The target was RecQ-mediated genome instability protein 2 from Octopus.

Target sequence: MAKISALPSWKLFISQLKNCSTVAESSSGRSKVWLIECCGQRQQFTVVWIQGIATQCSNDDNTIYLDDGTGRATVRCGTLPSQCDKLTTGQYGMVIGELLETDESPTIRAIKMQDLGTVPRASDLWKLELIDMNLAYLMHEGQQQLL

Starting minibinder: MKKETKEFIKEIIDVLEEGIKIADEEIAKILKRAVKALKRIMKKISPEVEELLKIILEVLKSLLESKDAKEYSLLLMKRKKRKFAEKLIKKELK

The two are predicted to dock like this:
């Protein structure tokens, strides 16, 4: 087993997924390595962590959509263990997964999925955490420019 | 930078500063960092950062306008009043 499970998942707003590009093509067939560049910050990752409201796909039992208010991602659930409950329409939840593509619809192959409906203020705290992270990147870029 | 964007950022900063006054310690730390970042960014907004800043500001606006977040955030922001009430309860139990 590769060390993919040991790599930190990268937390993003769904709209940020389209800002990711592949690192020069991996020679292995395992996982794409992605790069996000924002305000002078360069981060590589294979696995993302997103949270949002789920909507089940009517035509495919193994597909859900996740919407965090900034965008919508397509989540492939077919590789989840059969005993793992999929998010259902209207649930707020977390998806950790491998980023597959970003162009037309950001698509993620789920590794882990969890309903967060019982966690107080999960959506608000998530948004605050991501805002804090992204503002830190913007502050770092401003400091490096030293005008 | 657009005049409208600067005014919106100022409004967000004002609301965040009010929230810092009554938020619990962990939330207040996050809000303080956000205020500091927004004030610095307002001085030197470049075109390259504007797209990310728009995402952040729209999410902040949504948070501040959320019925659930507004109501619950007000309860958390009243932590000082809650600690005062806890002191009164302990005083009456003595």
């Amino acid at each position: 087993m590769a060390k993919i499970s040991a790599l930190p998942s990268w937390k993003l707003f769904i709209s940020q997924l389209k800002n990711c590009s592949t690192v020069a093509e991996s020679s292995s067939g395992r996982s794409k390595v992605w790069l996000i560049e924002c305000c002078g910050q360069r981060q590589q990752f294979t696995v993302v962590w997103i949270q949002g409201i789920a909507t089940q796909c009517s035509n495919d039992d193994n597909t859900i959509y996740l919407d965090d208010g900034t965008g919508r991602a397509t989540v492939r659930c077919g590789t989840l263990p059969s005993q793992c409950d999929k998010l259902t329409t209207g649930q707020y939840g977390m998806v950790i997964g491998e980023l597959l593509e970003t162009d037309e619809s950001p698509t993620i192959r789920a590794i882990k999925m969890q309903d967060l409906g019982t966690v107080p203020r999960a959506s608000d705290l998530w948004k605050l955490e991501l805002i804090d992270m992204n503002l830190a990147y913007l502050m770092h870029e401003g400091q490096q420019q030293l005008l | 930078m657009k005049k409208e964007t600067k005014e919106f950022i100022k409004e967000i900063i004002d609301v965040l500063e009010e929230g810092i006054k009554i938020a619990d310690e962990e939330i207040a730390k996050i809000l303080k960092r956000a205020v500091k970042a927004l004030k610095r960014i307002m001085k030197k907004i470049s075109p390259e950062v504007e797209e990310l800043l728009k995402i952040i500001l729209e999410v902040l606006k949504s948070l501040l306008e959320s019925k659930d977040a507004k109501e619950y955030s007000l309860l958390l922001m009243k932590r000082k009043k809650r600690k005062f009430a806890e002191k009164l309860i302990k005083k009456e139990l003595k």

All structures and effects described here were computed, and none was measured.

## Variant 1: R40F and R82K

Binder R40, in helix 2, lay against target M139, while R82 had no stable contact. Evaluation of the pair suggested better binding, and it became the working design. F40 kept M139 and reached target G142, Q143 and L146, whereas K82 made no lasting contact. The ring probably covered this largely nonpolar helical surface better than arginine, although neither substitution was tested alone.

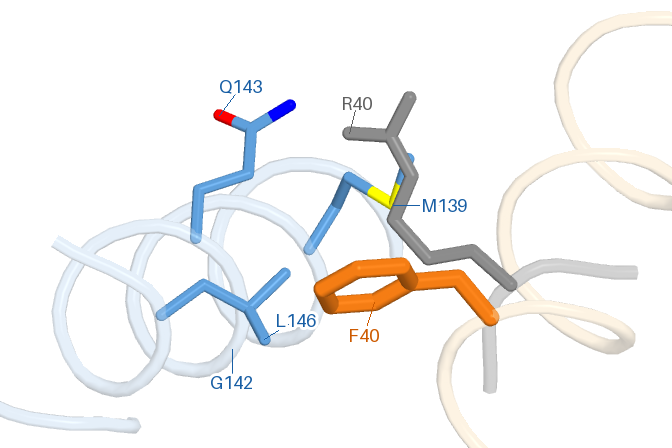
R40F beside target M139, G142, Q143 and L146, with the old side chain gray, the new one orange and target residues blue. Each close-up shows one of several predicted models, with close polar atoms joined by dashes; the description keeps to bonds found in a majority of the models.

## Variant 2: I55W and L63F

In binder helix 3, I55 touched target F13, and L63 touched D124 and L128. In the prediction, this variant looked like a step backward and was dropped. It could not be placed reliably on the target, so crowding by either larger ring was only a possible explanation.

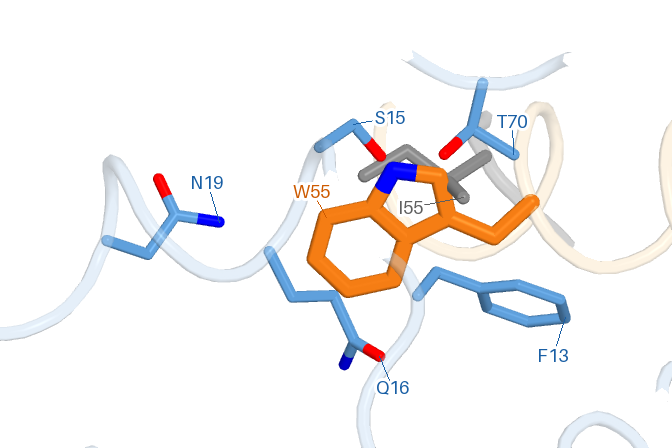
I55W, overlaid on the earlier design's pose, with target F13, S15, Q16, N19 and T70.

## Variant 3: A37I and F40M

Binder A37 sat against target L135 and M139, beside the patch covered by F40. These substitutions produced weaker predicted binding and were not kept. The binding geometry was uncertain. Branched isoleucine may have overfilled a tight space, or flexible methionine may have replaced the ring poorly.

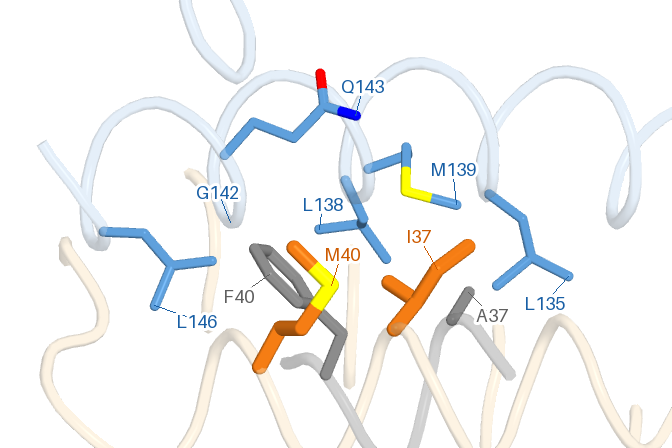
A37I and F40M with target L135, L138, M139, G142, Q143 and L146.

## Variant 4: F40D and L52F

Binder F40 covered target M139, G142, Q143 and L146, and L52 in helix 3 touched N134 and L138. Predicted affinity fell sharply, and the working design was retained. No dependable complex emerged. Aspartate would put a charge against a largely nonpolar patch, though bulk at position 52 could also have contributed.

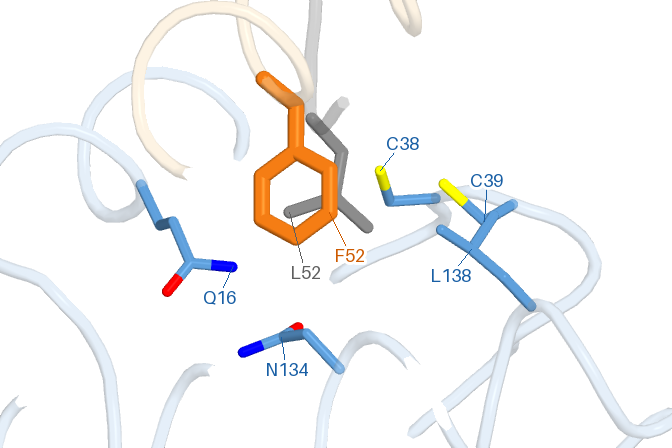
L52F with target Q16, C38, C39, N134 and L138.

## Variant 5: S66K and F84R

Binder S66 only grazed target D124, and F84 had no persistent contact. The model indicated a stronger interface, and both substitutions were carried forward. K66 formed a salt bridge with target D124, binder D24 gained one with target R121, and R84 remained uninvolved. Better charge pairing was a plausible cause.

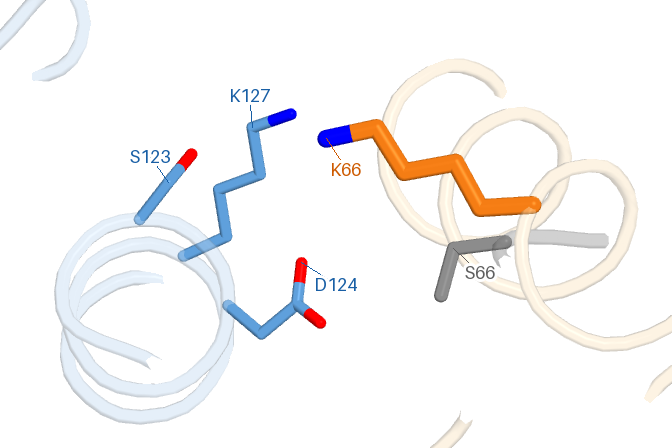
S66K with target S123, D124 and K127.

## Variant 6: L31N and I55M

Binder L31, in helix 2, brushed target L128, while I55 rested on F13. The calculation suggested poorer binding, and the variant was discarded. M55 reached target F13, Q16 and T70, but N31 made no stable contact and the binder shifted. Binder D24 lost target R121, and binder L52 lost N134. These losses may have outweighed methionine's wider reach.

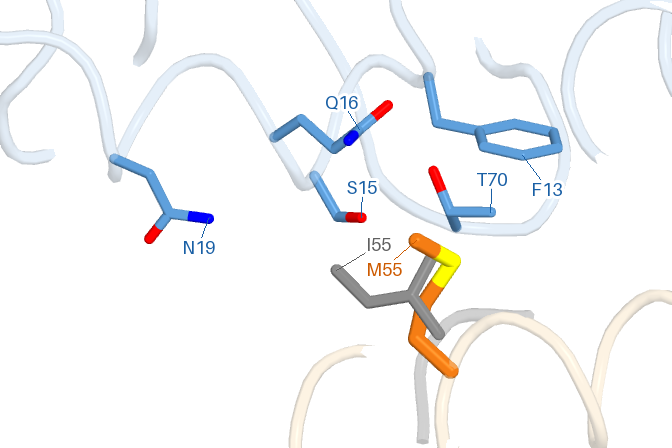
I55M with target F13, S15, Q16, N19 and T70.

## Variant 7: I45A and L76E

Binder I45, in the loop between helices 2 and 3, lightly touched target L138, and L76 had no regular partner. This variant looked like an improvement in the model and became the working design. Neither new residue held a target contact, but binder L38 now packed against target L135. The effect was perhaps indirect, as the substituted residues' contacts did not explain it.

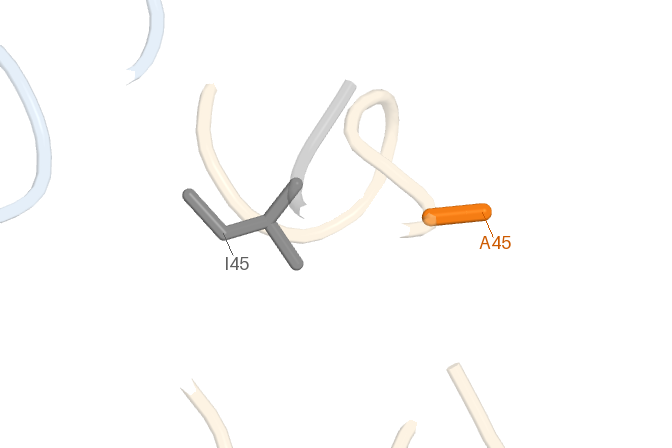
I45A, with the old binder overlaid on the new pose and no target residue near enough to draw.

## Variant 8: L52A and E71K

Binder L52 contacted target N134 and L138, and E71 formed a salt bridge with target R121. The pair left predicted binding essentially unaltered and was not adopted. A52 retained only L138, and K71 had no lasting partner. Neither the leucine's bulk nor this salt bridge appeared essential.

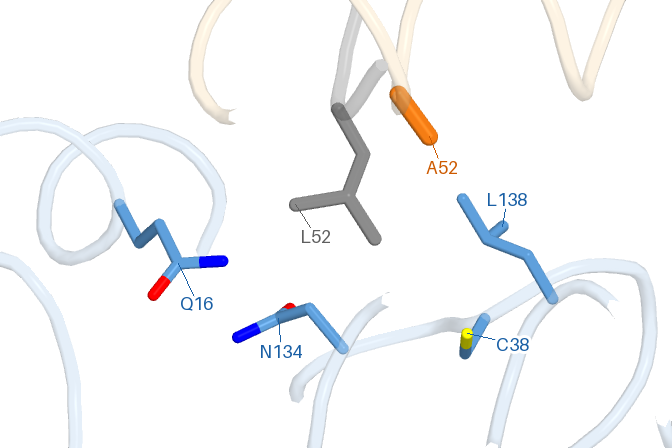
L52A with target Q16, C38, N134 and L138.

## Variant 9: L53M and K66R

Binder L53 packed against target L138, and K66 paired with D124. The substitutions greatly weakened predicted affinity and were rejected. M53 merely skimmed target L135 and L138, and binder F40 lost L146. R66 kept the salt bridge but lay near positively charged target K127. Looser packing, repulsion or both may have been responsible.

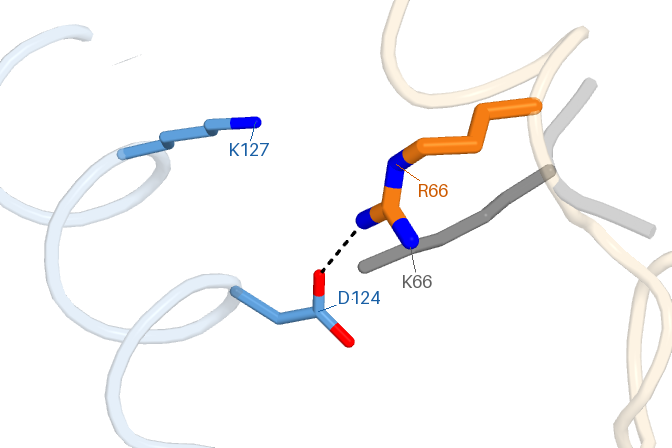
K66R with target D124 and K127.

## Variant 10: R33K and A34L

In binder helix 2, R33 formed a salt bridge with target D132, and A34 just reached L135. The model indicated a much weaker interface, so the working design stood. K33 preserved the bridge, while L34 made only glancing contacts with target L128, I131 and L135. Binder I30 lost target L128 and D132, F40 lost L146, and binder K67 approached the like-charged target R121. Leucine may have wedged helix 2 away, although its effect was not isolated.

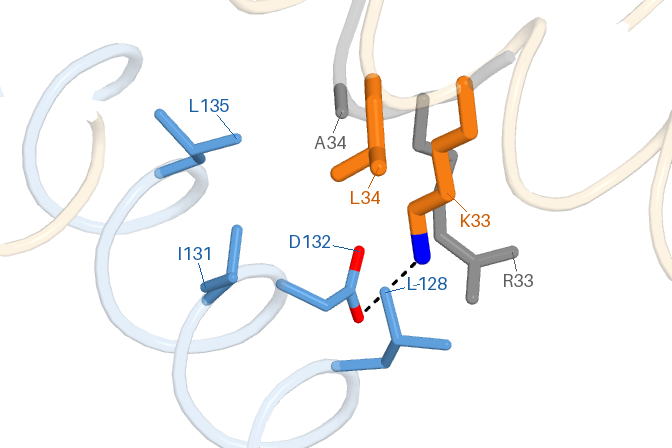
R33K and A34L with target L128, I131, D132 and L135.

## Variant 11: L52D and K83V

Binder L52 lay against target N134 and L138, whereas K83 had no consistent contact. Assessment of the pair suggested better binding, and both were carried forward. D52 packed against target C38 and C39 and hydrogen-bonded to the C39 backbone, while V83 stayed out of the interface. Binder S46 gained a hydrogen bond to target E141, though binder I55 lost F13. Since alanine had been tolerated at position 52, a polar anchor probably offered more there than hydrophobic bulk.

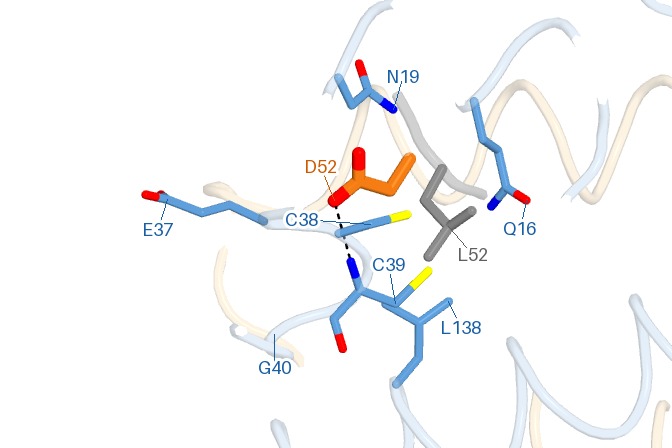
L52D with target Q16, N19, E37, C38, C39, G40 and L138.

## Variant 12: L53I and E86M

Binder L53 rested on target L138, and E86 had no steady partner. Computationally, the variant looked equivalent to the working design, which was retained. I53 still packed against L138, and M86 added no contact. Isoleucine apparently preserved the packing that had loosened in the methionine variant.

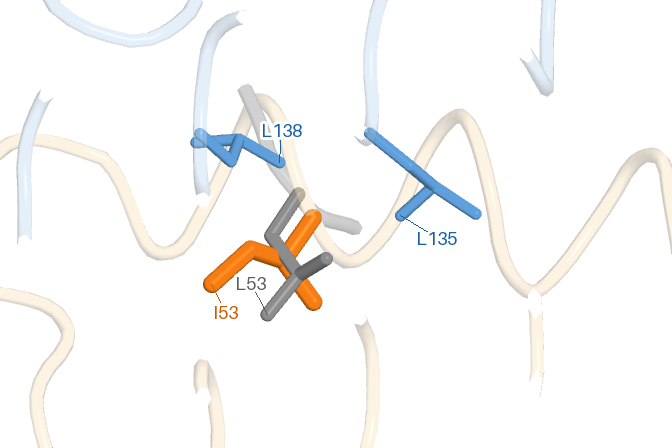
L53I with target L135 and L138.

## Variant 13: L60F and S73A

Binder L60 touched target I131, while S73 made no sustained contact. The substitutions produced about the same predicted binding and were not kept. F60 also touched only I131, A73 remained uninvolved, and contact with target L135 passed from binder A37 to I41. The ring seemed to fit without finding additional partners.

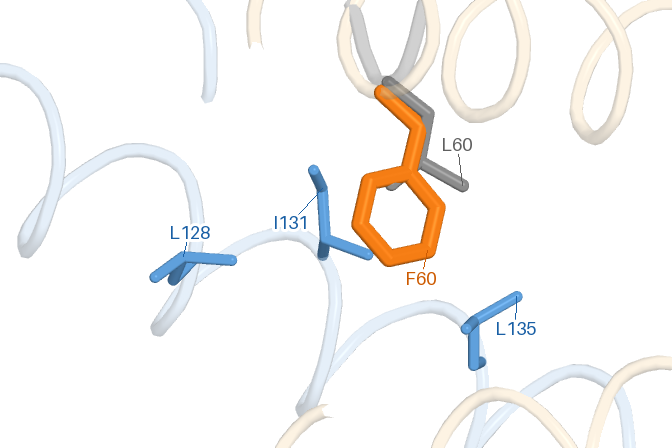
L60F with target L128, I131 and L135.

## Variant 14: F40Y and K67H

Binder F40 now covered target M139, G142 and Q143, and K67 had no stable contact. Predicted affinity stayed roughly as it was, as did the working design. Y40 kept the same partners and added a hydrogen bond to the Q143 backbone, while H67 gained none. The bond may only have repaid the cost of removing water from the hydroxyl.

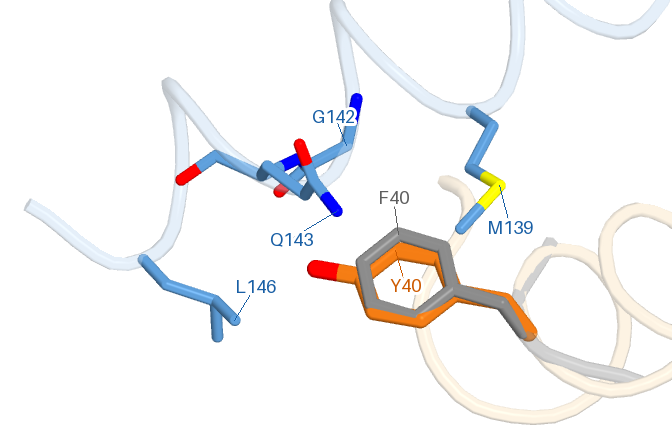
F40Y with target M139, G142, Q143 and L146.

## Variant 15: S46Q and L63Y

Binder S46 hydrogen-bonded to target E141, and L63 touched D124, K127 and L128. The model indicated an interface of similar strength, and the variant was not adopted. Q46 only grazed E141, and Y63 kept D124 and L128. Tolerance of tyrosine here suggested that I55W was the likelier liability in variant 2.

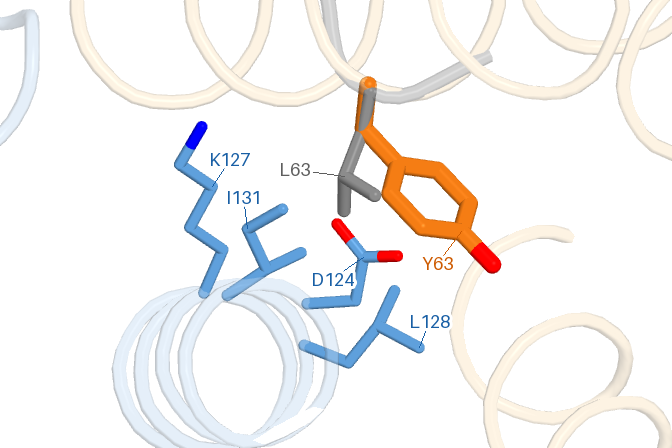
L63Y with target D124, K127, L128 and I131.

## Resulting design and target preferences

Variant 11 was the best overall, combining R40F, I45A, L52D, S66K, L76E, R82K, K83V and F84R. It was predicted to bind far better than the starting design, with a confidently modelled interface.

Final minibinder: MKKETKEFIKEIIDVLEEGIKIADEEIAKILKRAVKALKFIMKKASPEVEEDLKIILEVLKSLLEKKDAKEYSLLEMKRKKKVRAEKLIKKELK

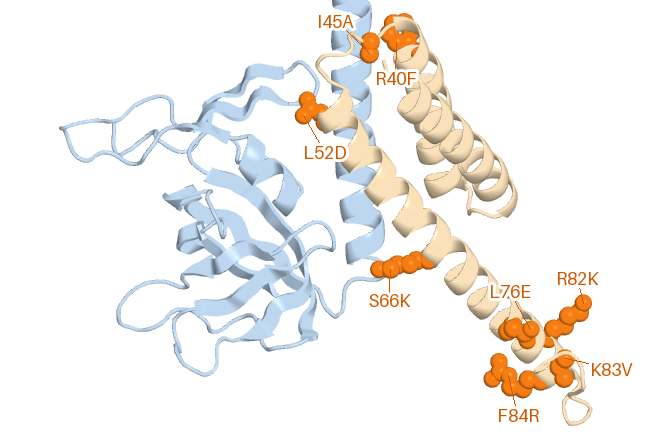
The final complex, with the target pale blue, the binder pale orange and side chains differing from the start as orange spheres.

The predictions favored a hydrophobic face against target F13 and the helical residues L128, I131, L135, L138 and M139. Binder I27, I30, A37, L38, I41, V49, L53, I56, V59, L60 and L63 supplied it. Position 40 suited phenylalanine or tyrosine over target M139, G142 and Q143, and position 53 suited leucine or isoleucine. Positions 60 and 63 tolerated aromatic rings without evident gain.

Around this face, the favored design paired binder D24 with target R121, R33 with D132, D52 with the C39 backbone and S46 with E141, although the last bond appeared dispensable. Lysine was favored at binder position 66, with the caveat that in the final model it lay near target K127 without its earlier D124 bridge.

The predictions argued against enlarging binder A34, A37 or I55, and against aspartate or methionine at 40, asparagine at 31, phenylalanine at 52, methionine at 53 and arginine at 66. Because every substitution was tested in a pair, these individual cautions remained inferences.